Side-chain swaps in a nanobody against a cupin

The target is a cupin from the Bacteroidota/Chlorobiota group: MIIKEVKEKLESSNHPIAKSLHQGKGFKVLVIGFKKGMVLKEHKAPLSSKLTVLEGNIVYKEETRTIELNRYDEVDIPVDILHSVEAYKDSLCILTQGE

The starting binder is a nanobody (VHH) of 124 residues: DVQLVESGGGLVQPGGSLRLSCAASGFTFSIAAMGWFRQAPGKEREFIGAIDLFFGQTYYAVSEKGRFTISRDNSKNTLYLQMNSLRPEDTAVYYCAADREVGIGSLGADADYWGQGTLVTVSS

Co-folded model of the target and the binder:
């Protein structure tokens, strides 16, 4: 129960929790959980990605864009662009990567 | 499959430093996280910290404080553990672990792959 496991681990964590929900040869689907104030620090995505918010509120930030995302909002993340994510509420996200 | 080989263990004086290495080989493309655990005689295996390969984020056990640093060589499948200000209670066998599906904050004792360990002894 991947989402339940992420939520459980998050209760005692001082970092975001990420787990693979499903993956194939050219794609991955991740679940990412945040407590309020947690940050996924700057990094690059190696594959084209879409971040979707299921619960809460996050801010997606890259050099040219800063985008607030609420429940059911989404953003496309280009390959090899530095970005970060900060949660302003306890949040749950799905990240799809691949073709 | 995946093989993990630790190295760099040995005898070190209290207050000293030591750097452990973990070389990963085999089908390493599938690895989502790598990390370090330790086990002192008669004690349970203890999580130290890990690096998530989804996002490149490092994270440490809640009880761990600043003496240990995890890093990775981007061009080699090698994970490092830099240990500073070592104490006799750090004496343990140190294990490298890896998991195929678990990313940031989730690496645990049920990890998919384990090395055989390297002994660190902190003694005067």
């Amino acid at each position: 129960m991947i989402i339940k496991e992420v939520k459980e681990k998050l209760e005692s964590s001082n970092h975001p929790i990420a787990k693979s929900l499903h993956q194939g040869k050219g794609f991955k689907v991740l679940v990412i959980g945040f407590k309020k104030g947690m940050v996924l620090k700057e990094h690059k995505a190696p594959l084209s990605s879409k971040l979707t918010v299921l619960e809460g509120n996050i801010v997606y930030k890259e050099e040219t864009r800063t985008i607030e995302l609420n429940r059911y909002d989404e953003v496309d993340i280009p390959v090899d662009i530095l970005h970060s994510v900060e949660a302003y509420k306890d949040s749950l996200c799905i990240l799809t990567q691949g073709e | 499959d995946v093989q993990l080989v630790e190295s760099g263990g040995g005898l070190v004086q209290p207050g000293g430093s030591l750097r452990l290495s973990c070389a990963a080989s085999g089908f390493t493309f599938s690895i989502a996280a790598m990390g370090w655990f330790r086990q002192a005689p008669g004690k349970e295996r203890e999580f130290i910290g890990a690096i998530d390969l989804f996002f490149g984020q490092t994270y440490y056990a809640v009880s761990e404080k600043g003496r240990f640093t995890i890093s990775r060589d981007n061009s080699k499948n090698t994970l490092y553990l830099q240990m500073n200000s070592l104490r006799p209670e750090d004496t343990a066998v140190y294990y490298c672990a890896a998991d195929r599906e678990v990313g940031i904050g989730s690496l645990g004792a049920d990890a998919d792959y384990w090395g055989q360990g390297t002994l660190v002894t902190v003694s005067s």

The site lies mainly on the target's strands. One stretch, Ile17 to Ala18 to Lys19 to Ser20, offers backbone for hydrogen bonding, while Leu30, Ile32, Leu40 and Leu95 form a nonpolar patch. Loops contribute His15, Lys41 and His43. Numbering runs sequentially along each chain and follows no antibody scheme.

In the starting binder, Glu101, Gly103 and Ile104 of the CDR3 loop pair their backbone with target Ser20 and Ala18. In CDR2, Phe54 and Phe55 cover the nonpolar patch, Gln57 reaches target Leu40 and Lys41, and Tyr59 rests on target His15. All structures and outcomes here are computed, and none has been measured.

1. Swapping glutamate 101 to histidine in CDR3 leaves the predicted stability of the complex about unchanged. Histidine keeps the backbone hydrogen bond to target Ser20 and lies against Ser20 and Gln23, while binder Ser106 gains a bond to the backbone of target Ala18. The added contacts bring no evident benefit, and the starting binder remains the best design so far.

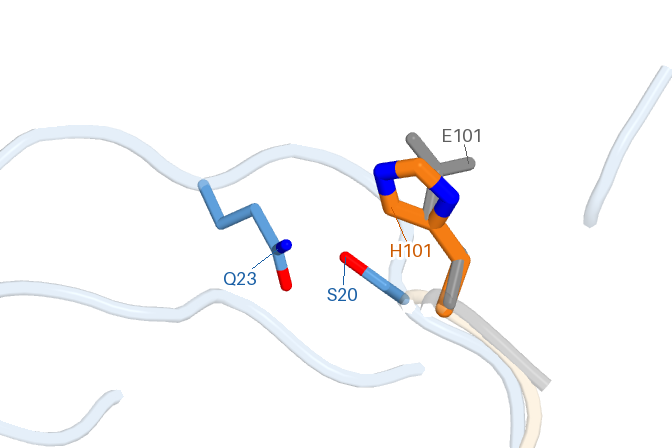
Glutamate 101 to histidine beside target Ser20 and Gln23, with the old side chain gray, the new one orange and target residues blue. These views use one predicted model apiece and draw its polar contacts as dashes; the description keeps to bonds found in a majority of the models.

2. The mutant combining glutamate 101 to glycine and isoleucine 104 to threonine is predicted to be a worse binder than the best design so far. The original residues bond to the backbone of target Ser20 and Ala18, but the mutant cannot be placed reliably. Glycine may loosen CDR3 and threonine may weaken its nonpolar contact with target Ile17 and Ala18, though the effects cannot be separated.

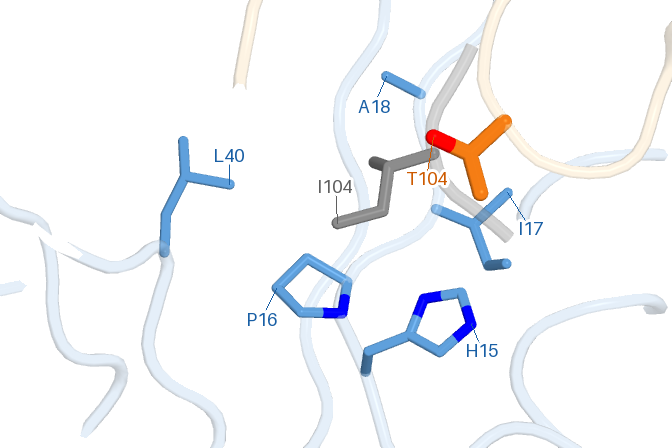
Isoleucine 104 to threonine, with target His15, Pro16, Ile17, Ala18 and Leu40.

3. Against the best design so far, phenylalanine 54 to tryptophan in CDR2 is predicted to be far better. Phenylalanine lies against target Lys28 and Leu30, whereas tryptophan keeps Leu30 and extends over Ala18, Lys19 and Ser20. The larger indole ring plausibly links the nonpolar patch to the strand that CDR3 holds. This swap is carried forward.

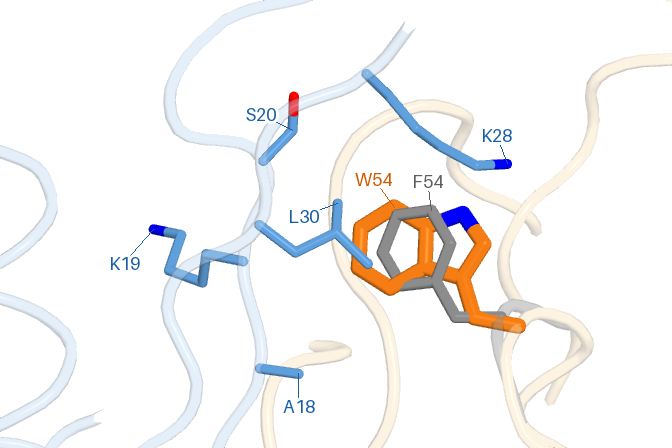
Phenylalanine 54 to tryptophan, with target Ala18, Lys19, Ser20, Lys28 and Leu30.

4. The mutant with tryptophan 54 to phenylalanine and glycine 103 to valine is expected to bind less tightly than the best design so far. The smaller ring withdraws from target Ala18 through Ser20 and sits against Lys28, Leu30, Leu95 and Gln97. Val103 keeps its backbone bond and touches target Ala18, Lys19 and Leu30, but binder Val102 loses target Lys19 and binder Ile104 loses target Pro16. Valine seems to cover some of the vacated surface without fully replacing the indole.

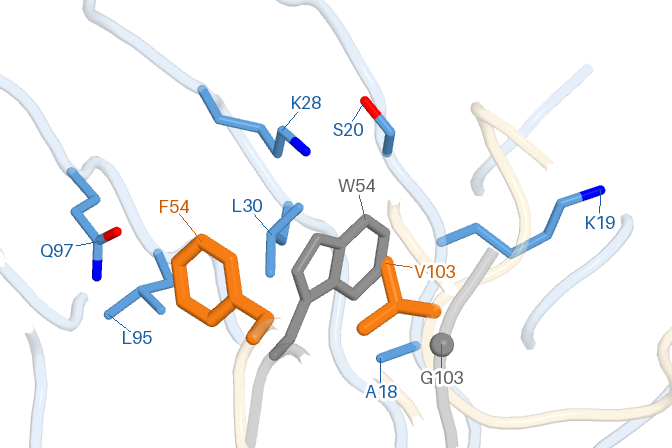
Tryptophan 54 to phenylalanine and glycine 103 to valine, with target Ala18 through Ser20, Lys28, Leu30, Leu95 and Gln97.

5. On this prediction, alanine 32 to asparagine in CDR1, together with tryptophan 54 to leucine, would make binding much weaker. Asn32 forms a hydrogen bond to target Lys28 where alanine has no lasting contact. Leu54 reaches only target Lys28 and Leu30, and binder Val102 again loses target Lys19. The lost coverage of the strand probably outweighs the new bond, although neither swap is tested alone.

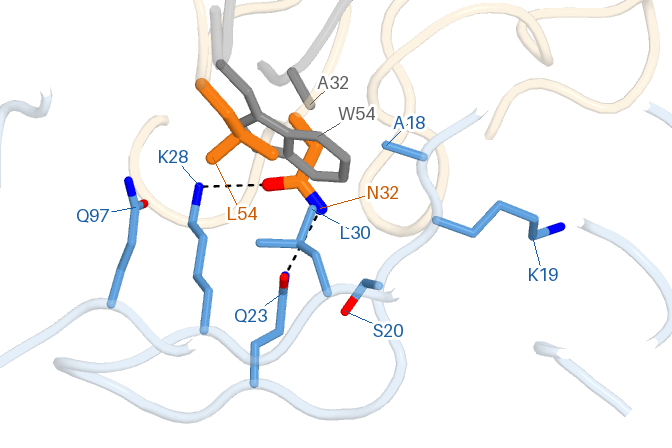
Tryptophan 54 to leucine and alanine 32 to asparagine, with target Ala18 through Ser20, Lys28 and Leu30.

6. Swapping glutamine 57 to valine in CDR2 destabilizes the modelled complex. Glutamine lies along target Leu40 and Lys41 and hydrogen-bonds to the Lys41 backbone, while valine merely grazes Leu40. Reach and a polar tip appear to matter more here than added hydrophobicity.

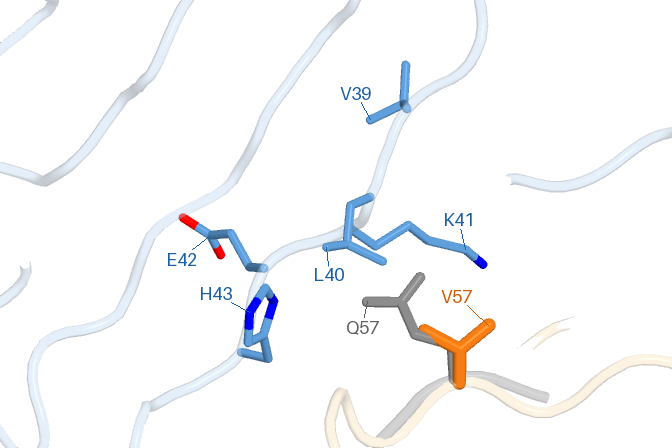
Glutamine 57 to valine beside target Val39 through His43.

7. The mutant pairing phenylalanine 55 to serine with serine 106 to lysine is predicted to be a far worse binder. Before the swaps, Phe55 nestles against target Ile32, Leu40, His43 and Leu95, and Ser106 bonds to the backbone of target Ala18. No dependable arrangement emerges for the mutant. Stripping the ring from the nonpolar patch or crowding position 106 could each be responsible.

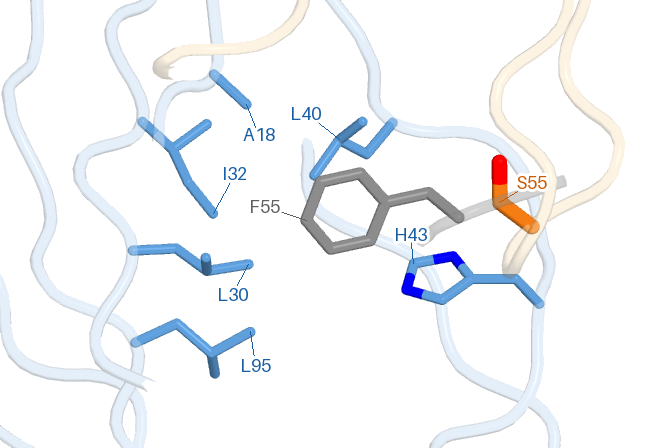
Phenylalanine 55 to serine, laid onto the earlier design's pose, with target Ile32, Leu40, His43 and Leu95.

8. Compared with the best design so far, tyrosine 59 to alanine in CDR2 is computed to be far worse. Both residues touch target His15, so the contact partners alone do not explain the drop. A likely reason is that a methyl group cannot match the broad face that an aromatic ring presents to histidine.

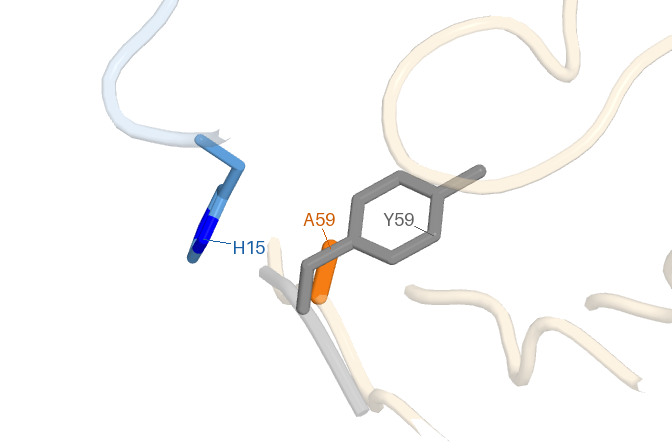
Tyrosine 59 to alanine beside target His15.

9. The isoleucine 104 to valine mutant is predicted to bind less tightly. Isoleucine now contacts target Pro16, Ala18 and Leu40 and pairs its backbone with Ala18, whereas valine retains only Pro16. The extra carbon apparently helps seat CDR3, so that even a conservative trim can cost a backbone hydrogen bond.

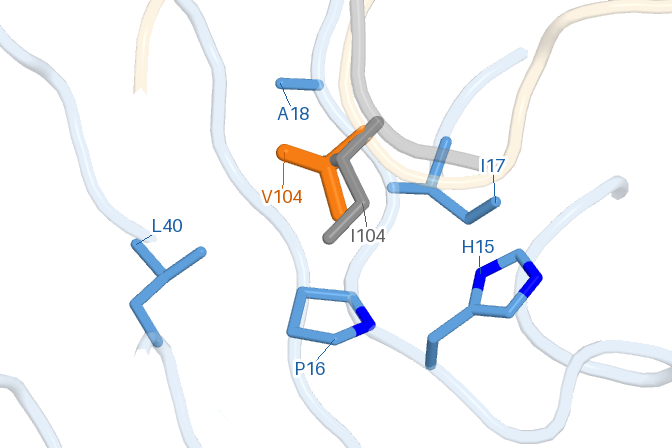
Isoleucine 104 to valine, with target His15 through Ala18 and Leu40.

10. By prediction, glutamate 101 to arginine would weaken binding greatly. The backbone bond to target Ser20 disappears and arginine finds no stable partner. Binder Val102 also loses target Lys19, while binder Trp54 picks up target Lys28. A long, positive side chain may be unwelcome near these lysines.

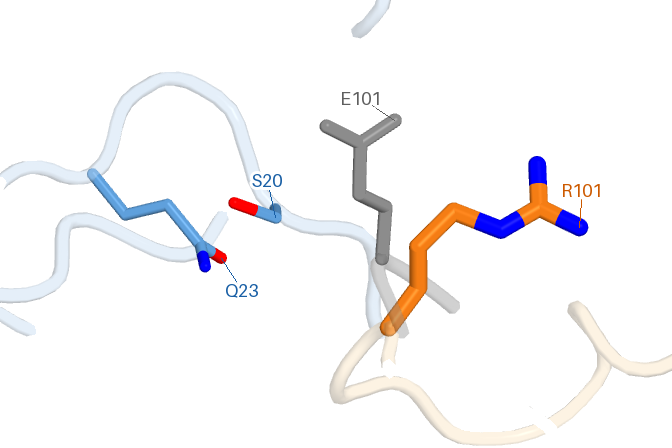
Glutamate 101 to arginine beside target Ser20 and Gln23.

11. Swapping serine 106 to tryptophan in CDR3 is predicted to destabilize the complex severely. Tryptophan spreads across target Glu5, Val6, Lys9, Ile17 and Lys19, but target Ala18 loses its hydrogen bonds from both the serine and the backbone of binder Ile104, which now touches target His15. The bulky ring seems to pry the loop off the strand, a cost that its new contacts do not repay.

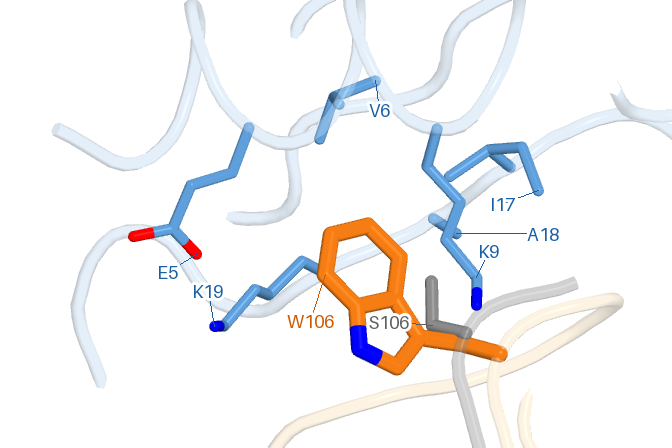
Serine 106 to tryptophan, with target Glu5, Val6, Lys9 and Ile17 through Lys19.

12. The mutant with glutamate 101 to aspartate and valine 102 to aspartate is predicted to be a better binder than the best design so far. Asp101 keeps the backbone bond to target Ser20 and adds hydrogen bonds to Ser20 and Gln23. Asp102 turns valine's simple contact with target Lys19 into a salt bridge. Short acidic side chains appear to suit this polar, positively charged stretch, though neither swap can be credited alone. Both are carried forward with Trp54.

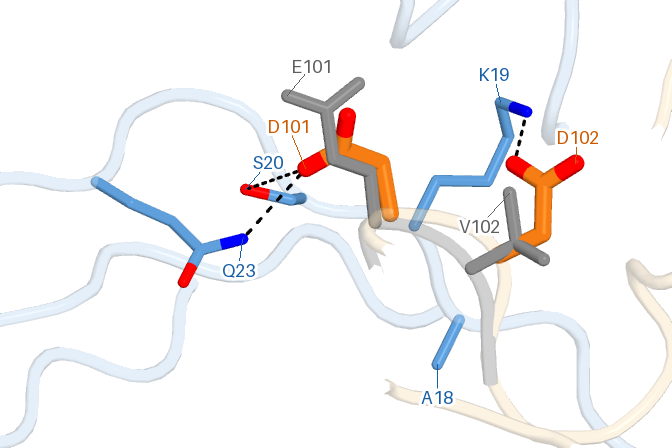
Glutamate 101 to aspartate and valine 102 to aspartate, with target Ala18, Lys19, Ser20 and Gln23.

13. Set against the best design so far, tyrosine 59 to phenylalanine with arginine 100 to asparagine is predicted to be far worse. Phe59 still rests on target His15, but Asn100 only brushes target Gln23, to which the arginine's backbone forms a hydrogen bond. Binder Asp101 loses a bond to target Ser20, while binder Phe55 gains target Leu30. The disturbed polar network of CDR3 is a plausible cause, and the missing tyrosine hydroxyl may also contribute.

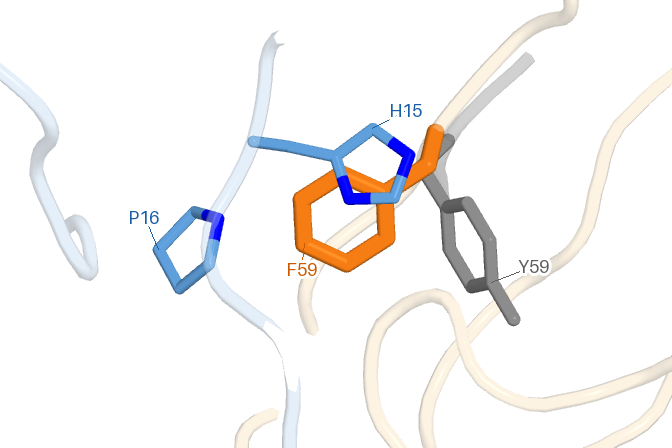
Tyrosine 59 to phenylalanine beside target His15 and Pro16.

14. The mutant with only tryptophan 54 to phenylalanine is expected to bind far less tightly. The ring again leaves the Ala18 stretch for target Lys28, Leu30, Leu95 and Gln97. Although binder Phe55 gains Leu30, binder Arg100 loses its bond to target Gln23 and binder Asp101 loses its bonds to target Ser20. This isolated swap suggests that the indole supports the neighboring CDR3 contacts as well as making its own.

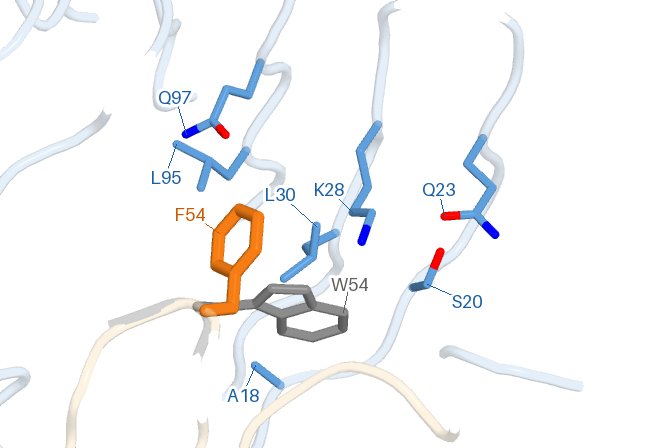
Tryptophan 54 to phenylalanine, with target Ala18, Ser20, Gln23, Lys28, Leu30, Leu95 and Gln97.

15. On this prediction, phenylalanine 55 to isoleucine would make binding much weaker. Phenylalanine fits among target Ile32, Leu40, His43 and Leu95, while the mutant's placement is too uncertain to describe. Since isoleucine is also nonpolar, the patch probably needs the size and flat shape of the ring.

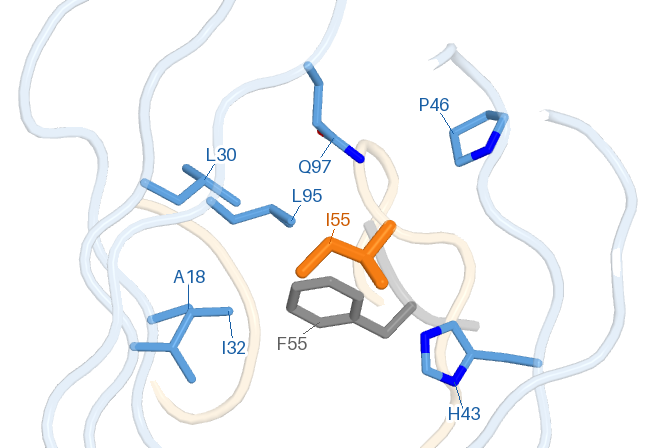
Phenylalanine 55 to isoleucine, with target Ala18, Leu30, Ile32, His43 and Leu95.

16. Swapping leucine 53 to phenylalanine in CDR2 stabilizes the modelled complex. Neither residue makes a persistent contact with the target. Elsewhere, binder Phe55 gains target Ala18 and binder Asp101 gives up a hydrogen bond to target Ser20, while keeping its backbone pairing. These contacts do not clearly explain the gain, which may come from a change in how CDR2 is held. The swap is carried forward.

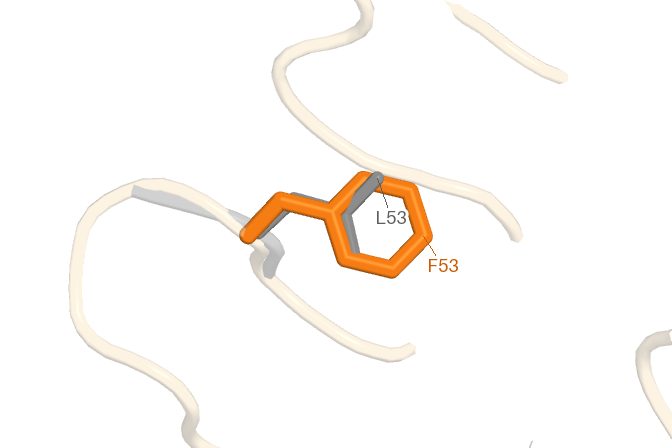
Leucine 53 to phenylalanine, with no target residue near enough to be drawn.

17. The glutamine 57 to tryptophan mutant is predicted to be a far worse binder than the best design so far. Glutamine fits against target Leu40 and Lys41 and bonds to the Lys41 backbone, but the mutant settles into no trustworthy position. Taken with the valine swap, this suggests a need for a slender, flexible hydrogen-bonding side chain.

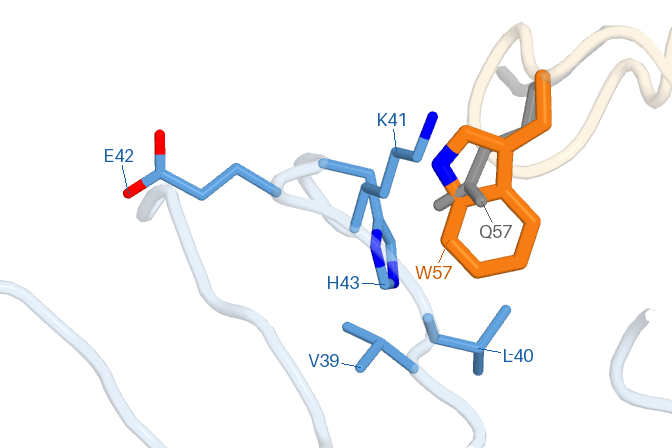
Glutamine 57 to tryptophan, laid onto the earlier design's pose, with target Val39 through His43.

The best design overall is mutant 16, which carries Phe53, Trp54, Asp101 and Asp102. It is predicted to bind far better than the starting nanobody, and its interface is modelled with confidence.

Its sequence is: DVQLVESGGGLVQPGGSLRLSCAASGFTFSIAAMGWFRQAPGKEREFIGAIDFWFGQTYYAVSEKGRFTISRDNSKNTLYLQMNSLRPEDTAVYYCAADRDDGIGSLGADADYWGQGTLVTVSS

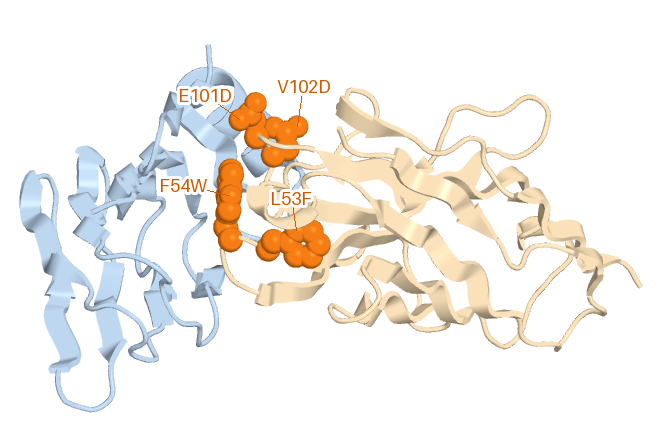
The whole final complex, with the target pale blue, the binder pale orange and the side chains that differ from the start as orange spheres.

The predictions favor a binder that covers the target's nonpolar patch with CDR2 aromatics while pairing CDR3 with the backbone of target Ala18 and Ser20. In CDR2, this means tryptophan at 54 to span target Leu30 and the strand, phenylalanine at 55 on the patch, glutamine at 57 for the backbone of target Lys41, and tyrosine at 59 against target His15. Phenylalanine at 53 appears to help indirectly.

In CDR3, they favor aspartates at 101 and 102 together, facing target Ser20, Gln23 and Lys19, with isoleucine at 104 and a small hydrogen-bonding serine at 106. Binder Arg100 and Gly103 are retained, though neither is tested alone. The predictions disfavor smaller side chains at 54, 55, 59 and 104, valine or tryptophan at 57, arginine at 101, and bulk at 106 that adds contact at the expense of backbone pairing.